# Mutating a minibinder against a DUF5640 domain-containing protein

The target was a DUF5640 domain-containing protein from Gemmataceae.

Target sequence: MKPLCAAVLGLATMFALAGSARADDTAKLLGKWEVTKSGGETPVGTVVEFAKDGKMTANLSLDGKDLKLEGTYKLDGKKLSVKLKLNEEKIEHDFTITFKGDDELHLEDGDKKVDSLKKKK

Starting binder: SLEEEVRRKREELERIAEESDSEFLRELARSLLKMAGRLSPEDAKEFLELALEVVESRKEGKKAVLKAFVKLARKFPSAAFIYASYLND

A model of the two together, with the target as the first chain:
């Protein structure tokens, strides 16, 4: 009379919750973003690209040199974790992200320094 | 004083940028100086301390340079660009 309904409900609930909020924020993050204002040390004009395979790059032109940085990212809620590969070393940075409309992204680090980025088409 | 301490550290790094026999160290020092110029005096002091540690670690070998660079890049992420460009190429 009743034990069957509980099992079916549990499965449906698990399926319904599985891909909701994270997929939406990840979709907004994908693509290229240019740093337009830096509260920290990230140079203005740095272009960050988040790819759907979890890879990321950051590109900067400094004194006529094109500098490229490669790594990976993981988004969990509003926590963006970035792993940058520097030769044999890995450097991890965590940010709290905030989207301001469709084309502006704020990254806040642990020292409350905020970078503002704009979407590049 | 803070301003005098920043000036002394900047001048030491400038000397390396001008006098080092290594083109790599000269370019590295110039890039670090340019980044320090964008910082407040308090941040510039800390940045220059760590930057000098990176450059001076060269005499102790590449592994020491990499460790000092990671320390700088953890505090000042922009230094990771310089590290990746100059040390990986």
């Amino acid at each position: 009379m009743k034990p069957l309904c509980a099992a079916v409900l549990g499965l449906a609930t698990m399926f319904a919750l599985a891909g909701s909020a994270r997929a939406d924020d990840t979709a907004k993050l994908l693509g290229k973003w240019e740093v337009t204002k830096s509260g920290g040390e990230t140079p203005v004009g740095t272009v960050v690209e988040f790819a759907k395979d979890g890879k990321m790059t950051a590109n900067l032109s400094l004194d006529g040199k094109d500098l490229k940085l490669e790594g990976t990212y993981k988004l969990d809620g509003k926590k963006l974790s970035v792993k940058l590969k520097l030769n044999e070393e890995k450097i991890e940075h965590d940010f709290t992200i905030t989207f301001k409309g469709d084309d502006e992204l704020h990254l806040e680090d642990g020292d409350k320094k905020v970078d503002s980025l704009k979407k590049k088409k | 004083s803070l301003e005098e301490e920043v000036r002394r550290k900047r001048e030491e790094l400038e000397r390396i940028a001008e006098e080092s026999d290594s083109e790599f160290l000269r370019e590295l020092a110039r890039s670090l100086l340019k980044m320090a110029g964008r910082l407040s005096p308090e941040d510039a002091k800390e940045f220059l301390e760590l930057a000098l540690e990176v450059v001076e670690s060269r005499k102790e070998g590449k592994k020491a340079v990499l460790k000092a660079f990671v320390k700088l890049a953890r505090k000042f992420p922009s230094a990771a660009f310089i590290y990746a460009s100059y040390l990986n190429d």

All structures and outcomes described here were predicted by computation, and none was measured in an experiment.

## A80K/Y86F

A80K/Y86F was a poorer predicted binder than the starting design, which served as the reference. In binder helix 5, Ala80 had rested against target Leu69 and Leu86, and Tyr86 had hydrogen-bonded to target Lys65. The variant could not be placed reliably on the target. A charge among leucines or the missing hydroxyl could have been responsible.

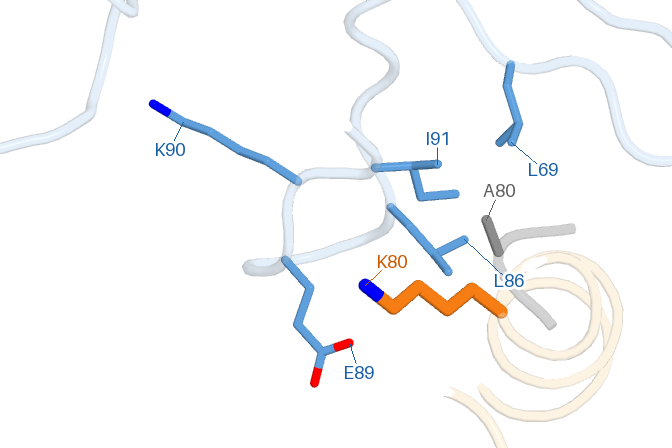
A80K near target Leu69, Leu86 and Ile91, with the old side chain gray, the new one orange and target residues blue. Dashes in these pictures mark polar contacts in a single prediction; only those that persist from model to model count as bonds in the text.

## L66I/F76I

The calculation disfavored L66I/F76I. Binder Leu66, in helix 4, had only grazed target Asn87, while the binder's loop residue Phe76 had lain against target Glu41. No dependable complex emerged, so the effect of reshaping one side chain could not be separated from that of removing the other's ring.

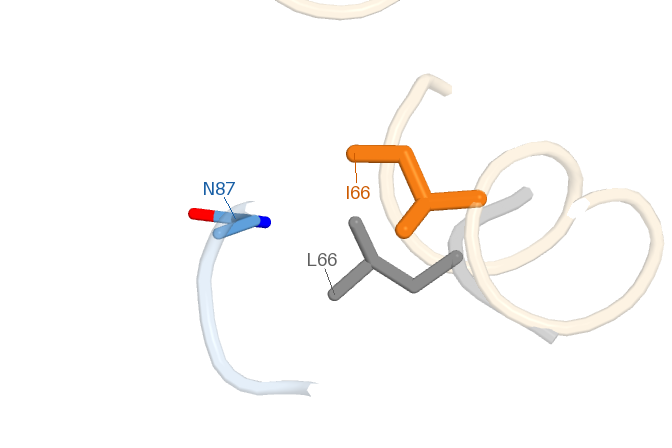
L66I beside target Asn87.

## K34D/S85A

K34D/S85A made little predicted difference and was not kept. In binder helix 2, Lys34 had formed a salt bridge with target Asp63, whereas Asp34 touched target Leu62. Binder Ala85 met target Leu67, as serine had. Target Glu41 lost its contact with binder Phe76 but also escaped the like charge of binder Asp43. The salt bridge seemed dispensable, unless other changes offset its loss.

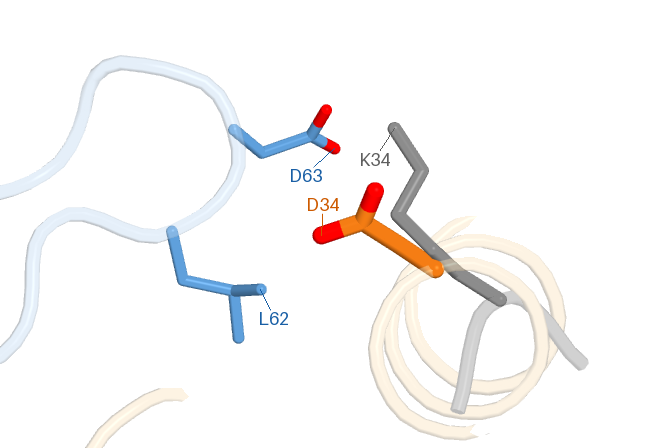
K34D with target Leu62 and Asp63.

## D43E/V70W

D43E/V70W was expected to hurt. Asp43, in binder helix 3, had paired with target Lys113, and Val70, in helix 4, had contacted target Glu89 and Ile91. Tryptophan may have been too bulky, or glutamate too long for the ion pair, but the modelled arrangement was too uncertain to tell.

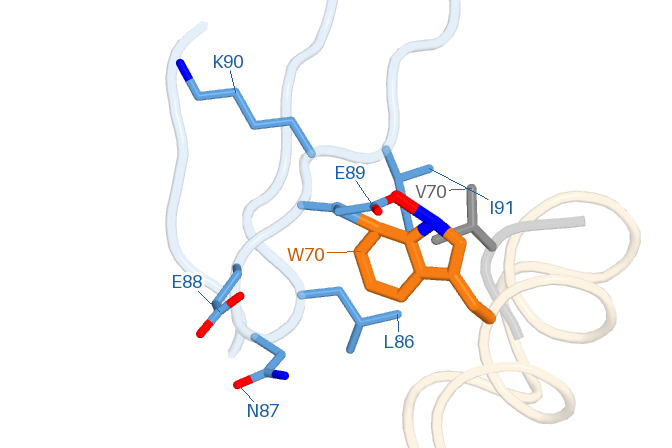
V70W beside the target stretch from Leu86 to Ile91.

## F76Y/A80R

F76Y/A80R gave a poorer predicted binder, with no trustworthy placement. It added a hydroxyl to the ring beside target Glu41 and put arginine where alanine had faced target Leu69 and Leu86. Both variants with a long, positive side chain at binder position 80 thus fared badly, suggesting a mismatch with this nonpolar patch, although neither isolated that mutation.

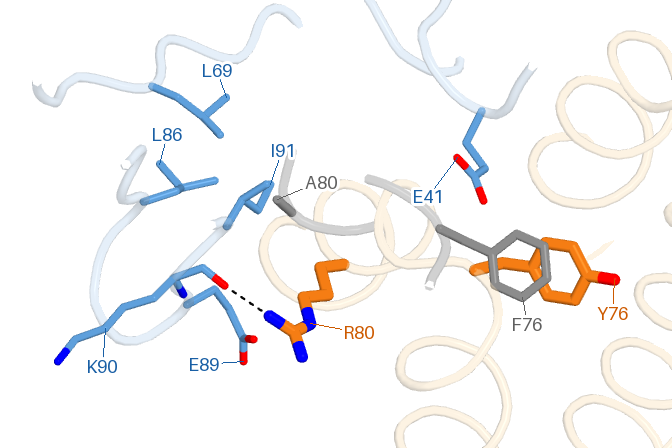
F76Y and A80R with target residues including Glu41, Leu69 and Leu86.

## L66E

The calculation was essentially indifferent to L66E, and the starting design remained the reference. Binder Glu66 hydrogen-bonded to target Asn87, which leucine had scarcely reached. Binder Met35 also met target Pro43, and binder Asp43 no longer sat close to target Glu41. A new hydrogen bond often gains little because it replaces bonds to water, which may have applied here.

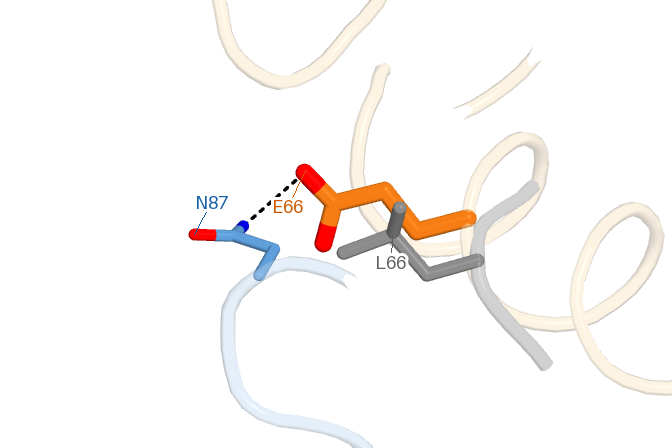
L66E next to target Asn87.

## F81I

F81I was disfavored. Phe81, in binder helix 5, had nestled among target Thr46, Ala58, Leu60, Leu67 and Leu69, and with isoleucine no clear binding mode was found. Hydrophobicity alone was apparently insufficient: a shorter side chain that branches near the backbone probably could not cover this broad surface.

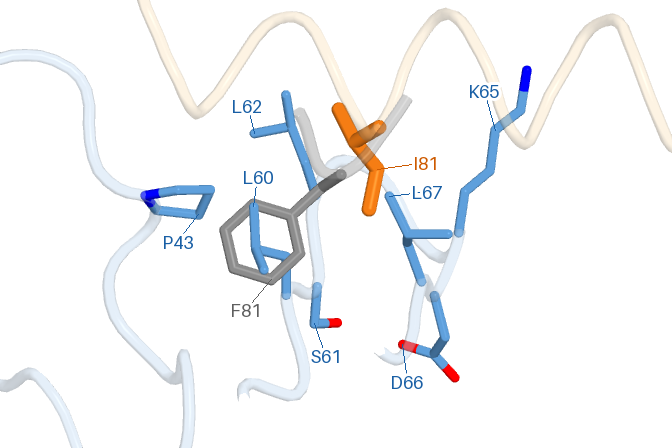
F81I with target residues including Leu60, Leu62 and Leu67.

## S78Y/F81S

The S78Y/F81S variant was a poorer predicted binder, and its position on the target was unresolved. Serine at binder position 81 removed the ring that had covered the target's leucines. Tyrosine may also have crowded the spot where the small binder Ser78 had met target Pro43.

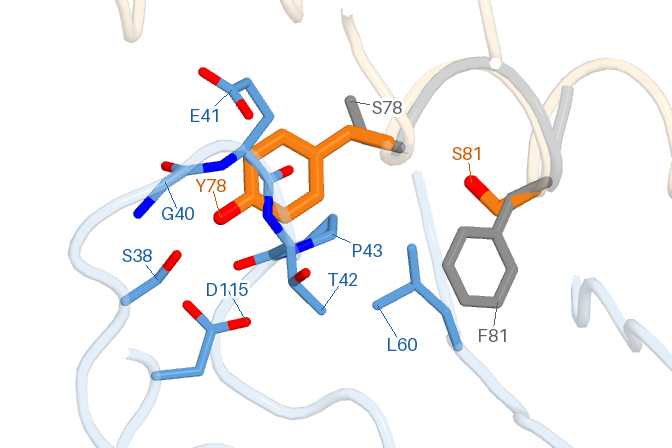
S78Y and F81S laid onto the reference pose, near target Glu41, Pro43 and Leu60.

## K34S/P77I

K34S/P77I was expected to help and became the reference. Pro77, early in binder helix 5, had simply leaned on target Glu41. Ile77 kept that contact, made a backbone hydrogen bond to the same residue and reached target Leu84 and His93. Unlike proline, isoleucine has a backbone NH to donate, and its side chain projects farther.

Binder Ser34 exchanged the salt bridge to target Asp63 for contact with target Leu62, and the close approach of binder Asp43 to target Glu41 disappeared. Ile77 offered the likelier explanation, but it was never tried alone.

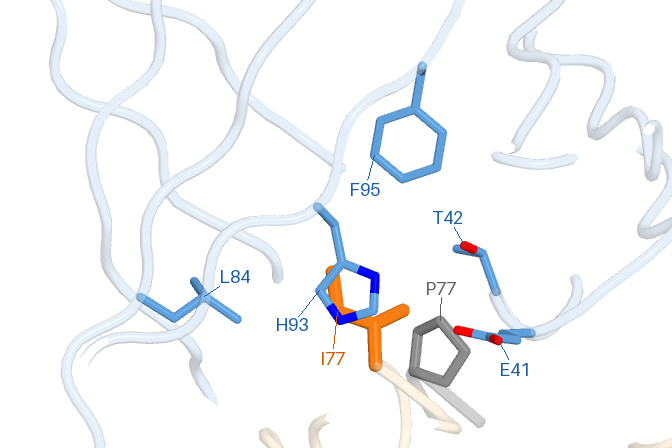
P77I among target Glu41, Thr42, Leu84, His93 and Phe95.

## V70Y/F81M

V70Y/F81M was predicted to bind about as well as the reference and was set aside. Binder Tyr70 retained the contact with target Glu89 and added packing and a hydrogen bond to the backbone at target Lys90, while binder Ile77 replaced Arg74 against target Ile91. Binder Met81 lost target Ala58 and Leu69 but kept Leu60 and Leu67 and spread toward Leu62 and Lys65. Flexible methionine may have substituted for the ring better than isoleucine did, or Tyr70 may have masked a cost.

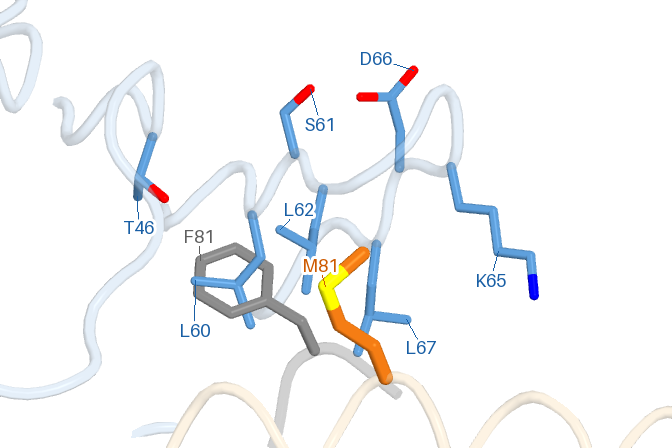
F81M with target residues including Leu60, Leu62, Lys65 and Leu67.

## Y83I

The calculation disfavored Y83I. In binder helix 5, Tyr83 had spanned target Leu86 and Asn87, but isoleucine reached only the leucine. New contacts from binder Ala73 to target Ile91 and from binder Leu87 to target Leu86 did not compensate, suggesting that the reach of tyrosine mattered.

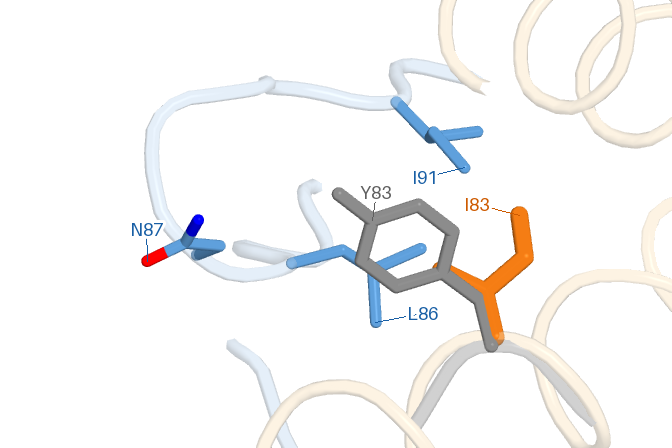
Y83I beside target Leu86, Asn87 and Ile91.

## K75F

K75F produced a far poorer predicted binder that could not be positioned with confidence. Lys75, in binder helix 4, had only brushed target Glu41 and Asp111, so its contacts did not explain so large an effect. Its positive charge may have complemented these acidic residues even at a distance.

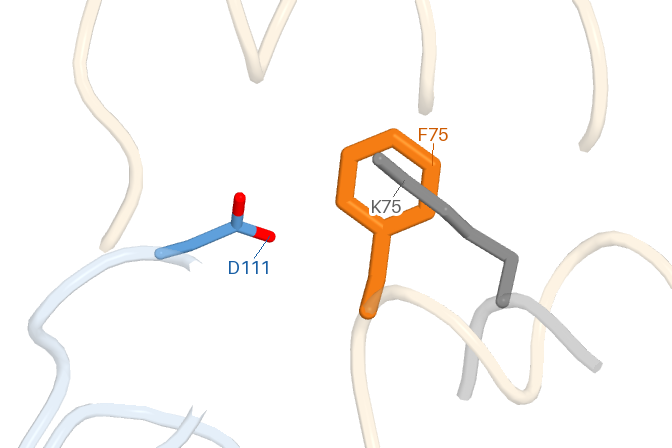
K75F near target Asp111.

## F76L

F76L was expected to hurt badly. Binder Phe76 had rested on target Glu41, and the leucine variant yielded no reliable complex. Together with the earlier variant containing F76I, this suggested that aliphatic side chains could not replace the ring, perhaps because it also shaped the loop leading into helix 5.

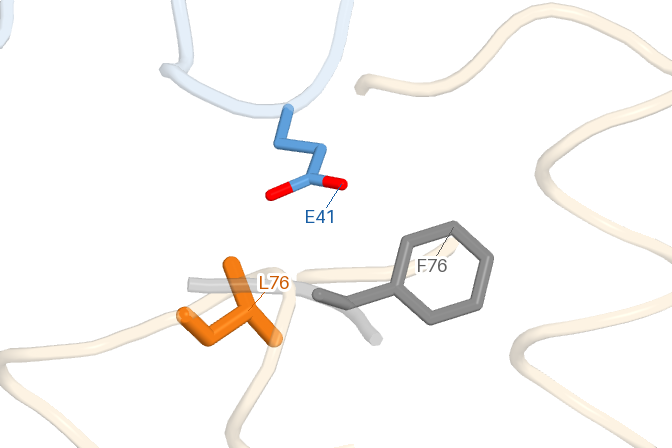
F76L laid onto the reference pose beside target Glu41.

## S85E

The calculation favored S85E, which was carried into the reference. Ser85, in binder helix 5, had made only glancing contact with target Lys65 and Leu67. The longer, negative glutamate formed a salt bridge with that lysine. The binder also shifted, and its Tyr83 gained a hydrogen bond to target Asn87, so the benefit may have extended beyond the ion pair.

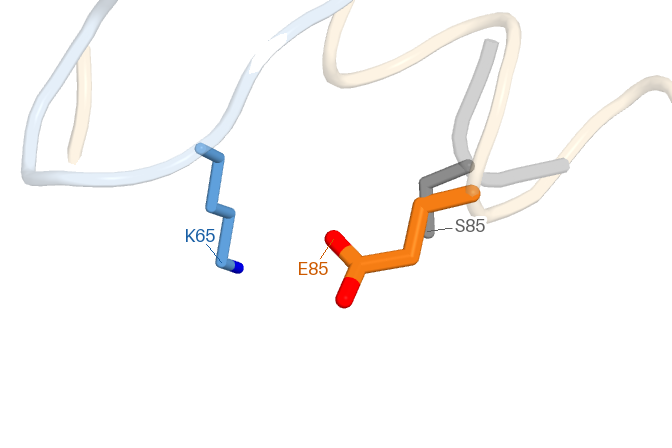
S85E and target Lys65, with the previous binder laid onto the new pose.

## S57A/L87F

S57A/L87F was a far better predicted binder and became the reference. Neither binder position, 57 in helix 3 or 87 in helix 5, touched the target consistently before or after mutation. Elsewhere, binder Leu66 settled against target Leu86, Asn87 and Glu88, while binder Ser78 lost a hydrogen bond to the backbone of target Glu41.

Direct contacts of the mutated residues therefore could not explain the gain. Alanine's preference for helices or phenylalanine's extra bulk may have adjusted how the binder presented its surface.

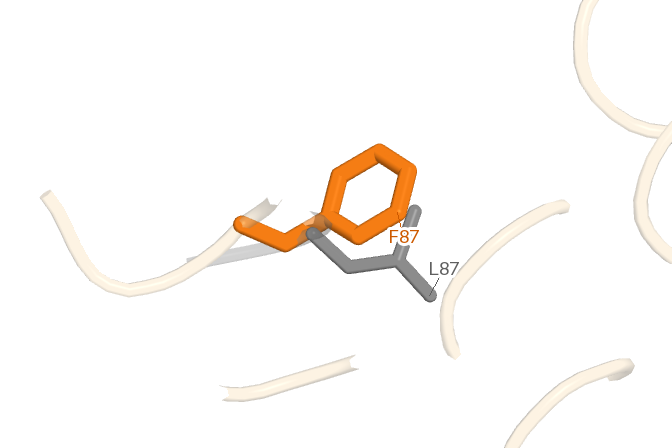
L87F, with no target residue close enough to be drawn.

## M35E/V70I

M35E/V70I was strongly disfavored. Met35, in binder helix 2, had lightly touched target Leu62, whereas glutamate found no lasting partner. Binder Ile70 kept target Glu89 and added Leu86. Elsewhere, binder Lys75 lost its salt bridge to target Asp111, binder Ile77 left target Leu69, and binder Ser78 lost its backbone hydrogen bond to target Glu41. A charge replacing methionine may have disturbed the packing that supported this segment.

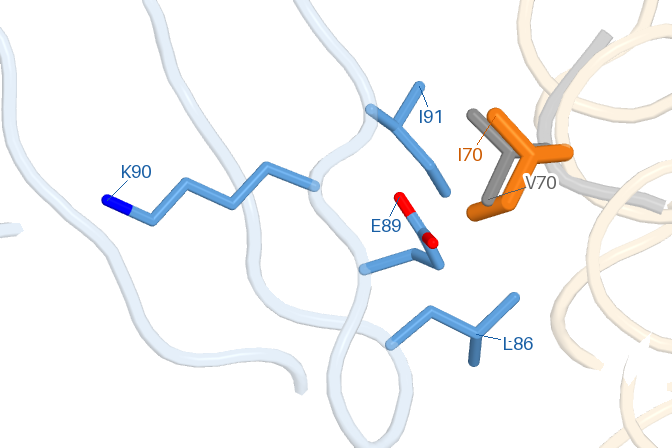
V70I with target Leu86, Glu89, Lys90 and Ile91.

## R58E/V70I

R58E/V70I was expected neither to help nor to hurt appreciably, so the reference stood. Position 58, in binder helix 3, had no persistent target contact with either charge. Binder Ile70 touched target Leu86, Lys90 and Ile91 as well as Glu89, while binder Ile77 again left target Leu69. The apparent tolerance of V70I here pointed to M35E as the likelier liability in the preceding variant.

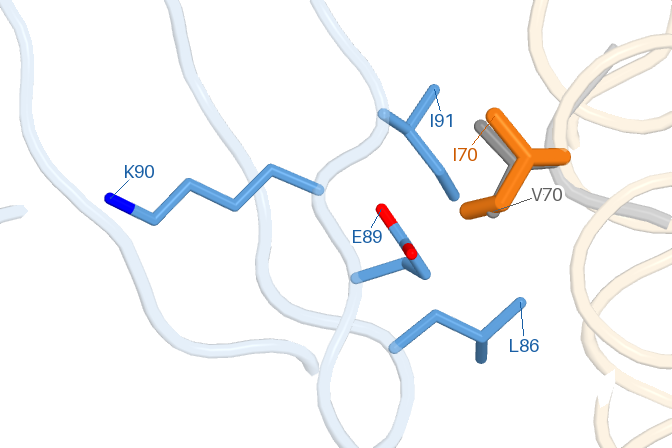
V70I against target Leu86 and the Glu89 to Ile91 segment.

## L66E/S78A

With L66E/S78A, the design became a much poorer predicted binder. Binder Leu66 had by now lain along target residues Leu86 to Glu89, but glutamate only skimmed Asn87. Binder Ala78 lost the backbone and side-chain hydrogen bonds that serine had made to target Glu41. Either loss could have mattered. L66E had been neutral when leucine had little contact to lose, but that result need not have carried over to the altered interface.

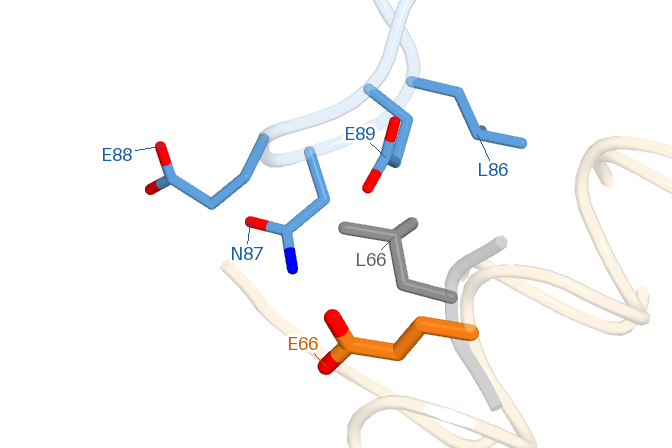
L66E alongside target Leu86, Asn87, Glu88 and Glu89.

## A73Q

The calculation heavily disfavored A73Q. Ala73, in binder helix 4, had fitted against target Ile91. Glutamine instead contacted target Leu86 and hydrogen-bonded to Asn87, while binder Leu66 lost its packing against target Leu86, Asn87 and Glu88. The larger side chain seemed to displace Leu66, at a cost that was not repaid even with an added hydrogen bond from binder Ser78 to the backbone of target Glu41.

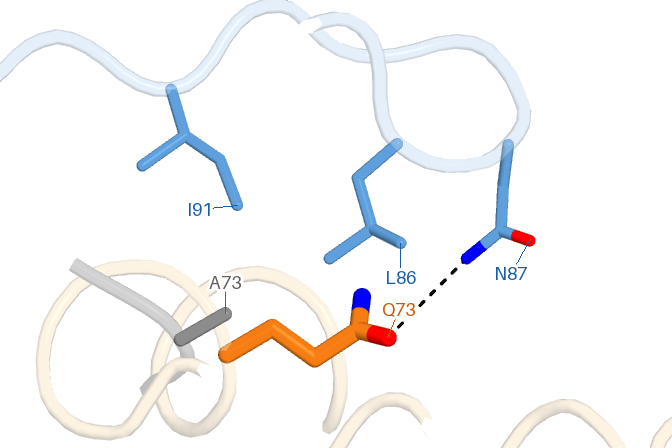
A73Q among target Leu86, Asn87 and Ile91.

## The resulting design: K34S/S57A/P77I/S85E/L87F

The best design carried K34S/S57A/P77I/S85E/L87F. It was a far better predicted binder than the start, and its interface was modelled with confidence.

Final binder: SLEEEVRRKREELERIAEESDSEFLRELARSLLSMAGRLSPEDAKEFLELALEVVEARKEGKKAVLKAFVKLARKFISAAFIYAEYFND

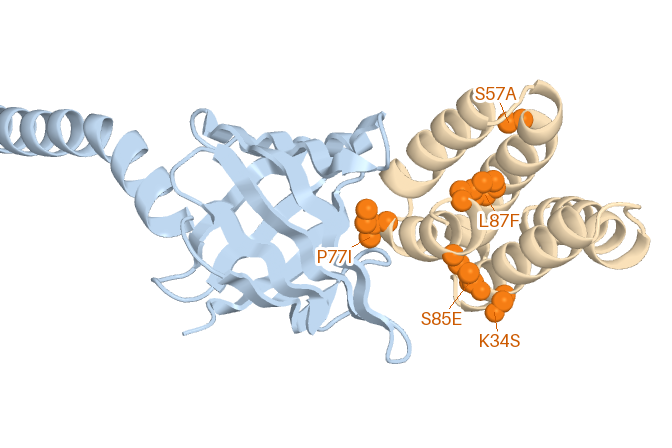
The final complex, with the target pale blue, the binder pale orange and the mutated side chains as orange spheres.

## What the predictions favored for this target

The predictions favored a largely hydrophobic center on binder helix 5. Ile77 contacted target Leu60, Leu69 and Ile91, Phe81 covered the strands bearing target Leu60 and Leu67, and Tyr83 engaged target Leu86 and Asn87. Methionine at binder position 81 was tolerated alongside V70Y. On helix 4, the preferred arrangement had nonpolar Leu66 against the target's Leu86 to Glu89 turn and small Ala73 against target Ile91, with more latitude at position 70.

Around target Glu41, the favored binder offered an aromatic Phe76, backbone hydrogen bonds from Ile77 and Ser78, and the Ser78 hydroxyl. Complementary charges completed the interface, with binder Glu85, Lys75, Arg38 and Asp43 pairing with target Lys65, Asp111, Asp63 and Lys113, respectively. Binder Ala57 and Phe87 were strongly favored as a pair despite lacking stable target contacts.

Single mutations argued against isoleucine at binder positions 81 and 83, leucine at 76, phenylalanine at 75 and glutamine at 73. Paired mutations warned, less conclusively, against long positive side chains at 80, glutamate at 35, tryptophan at 70 and replacement of Ser78. Overall, the calculations favored new polar contacts only where the surrounding packing was largely preserved.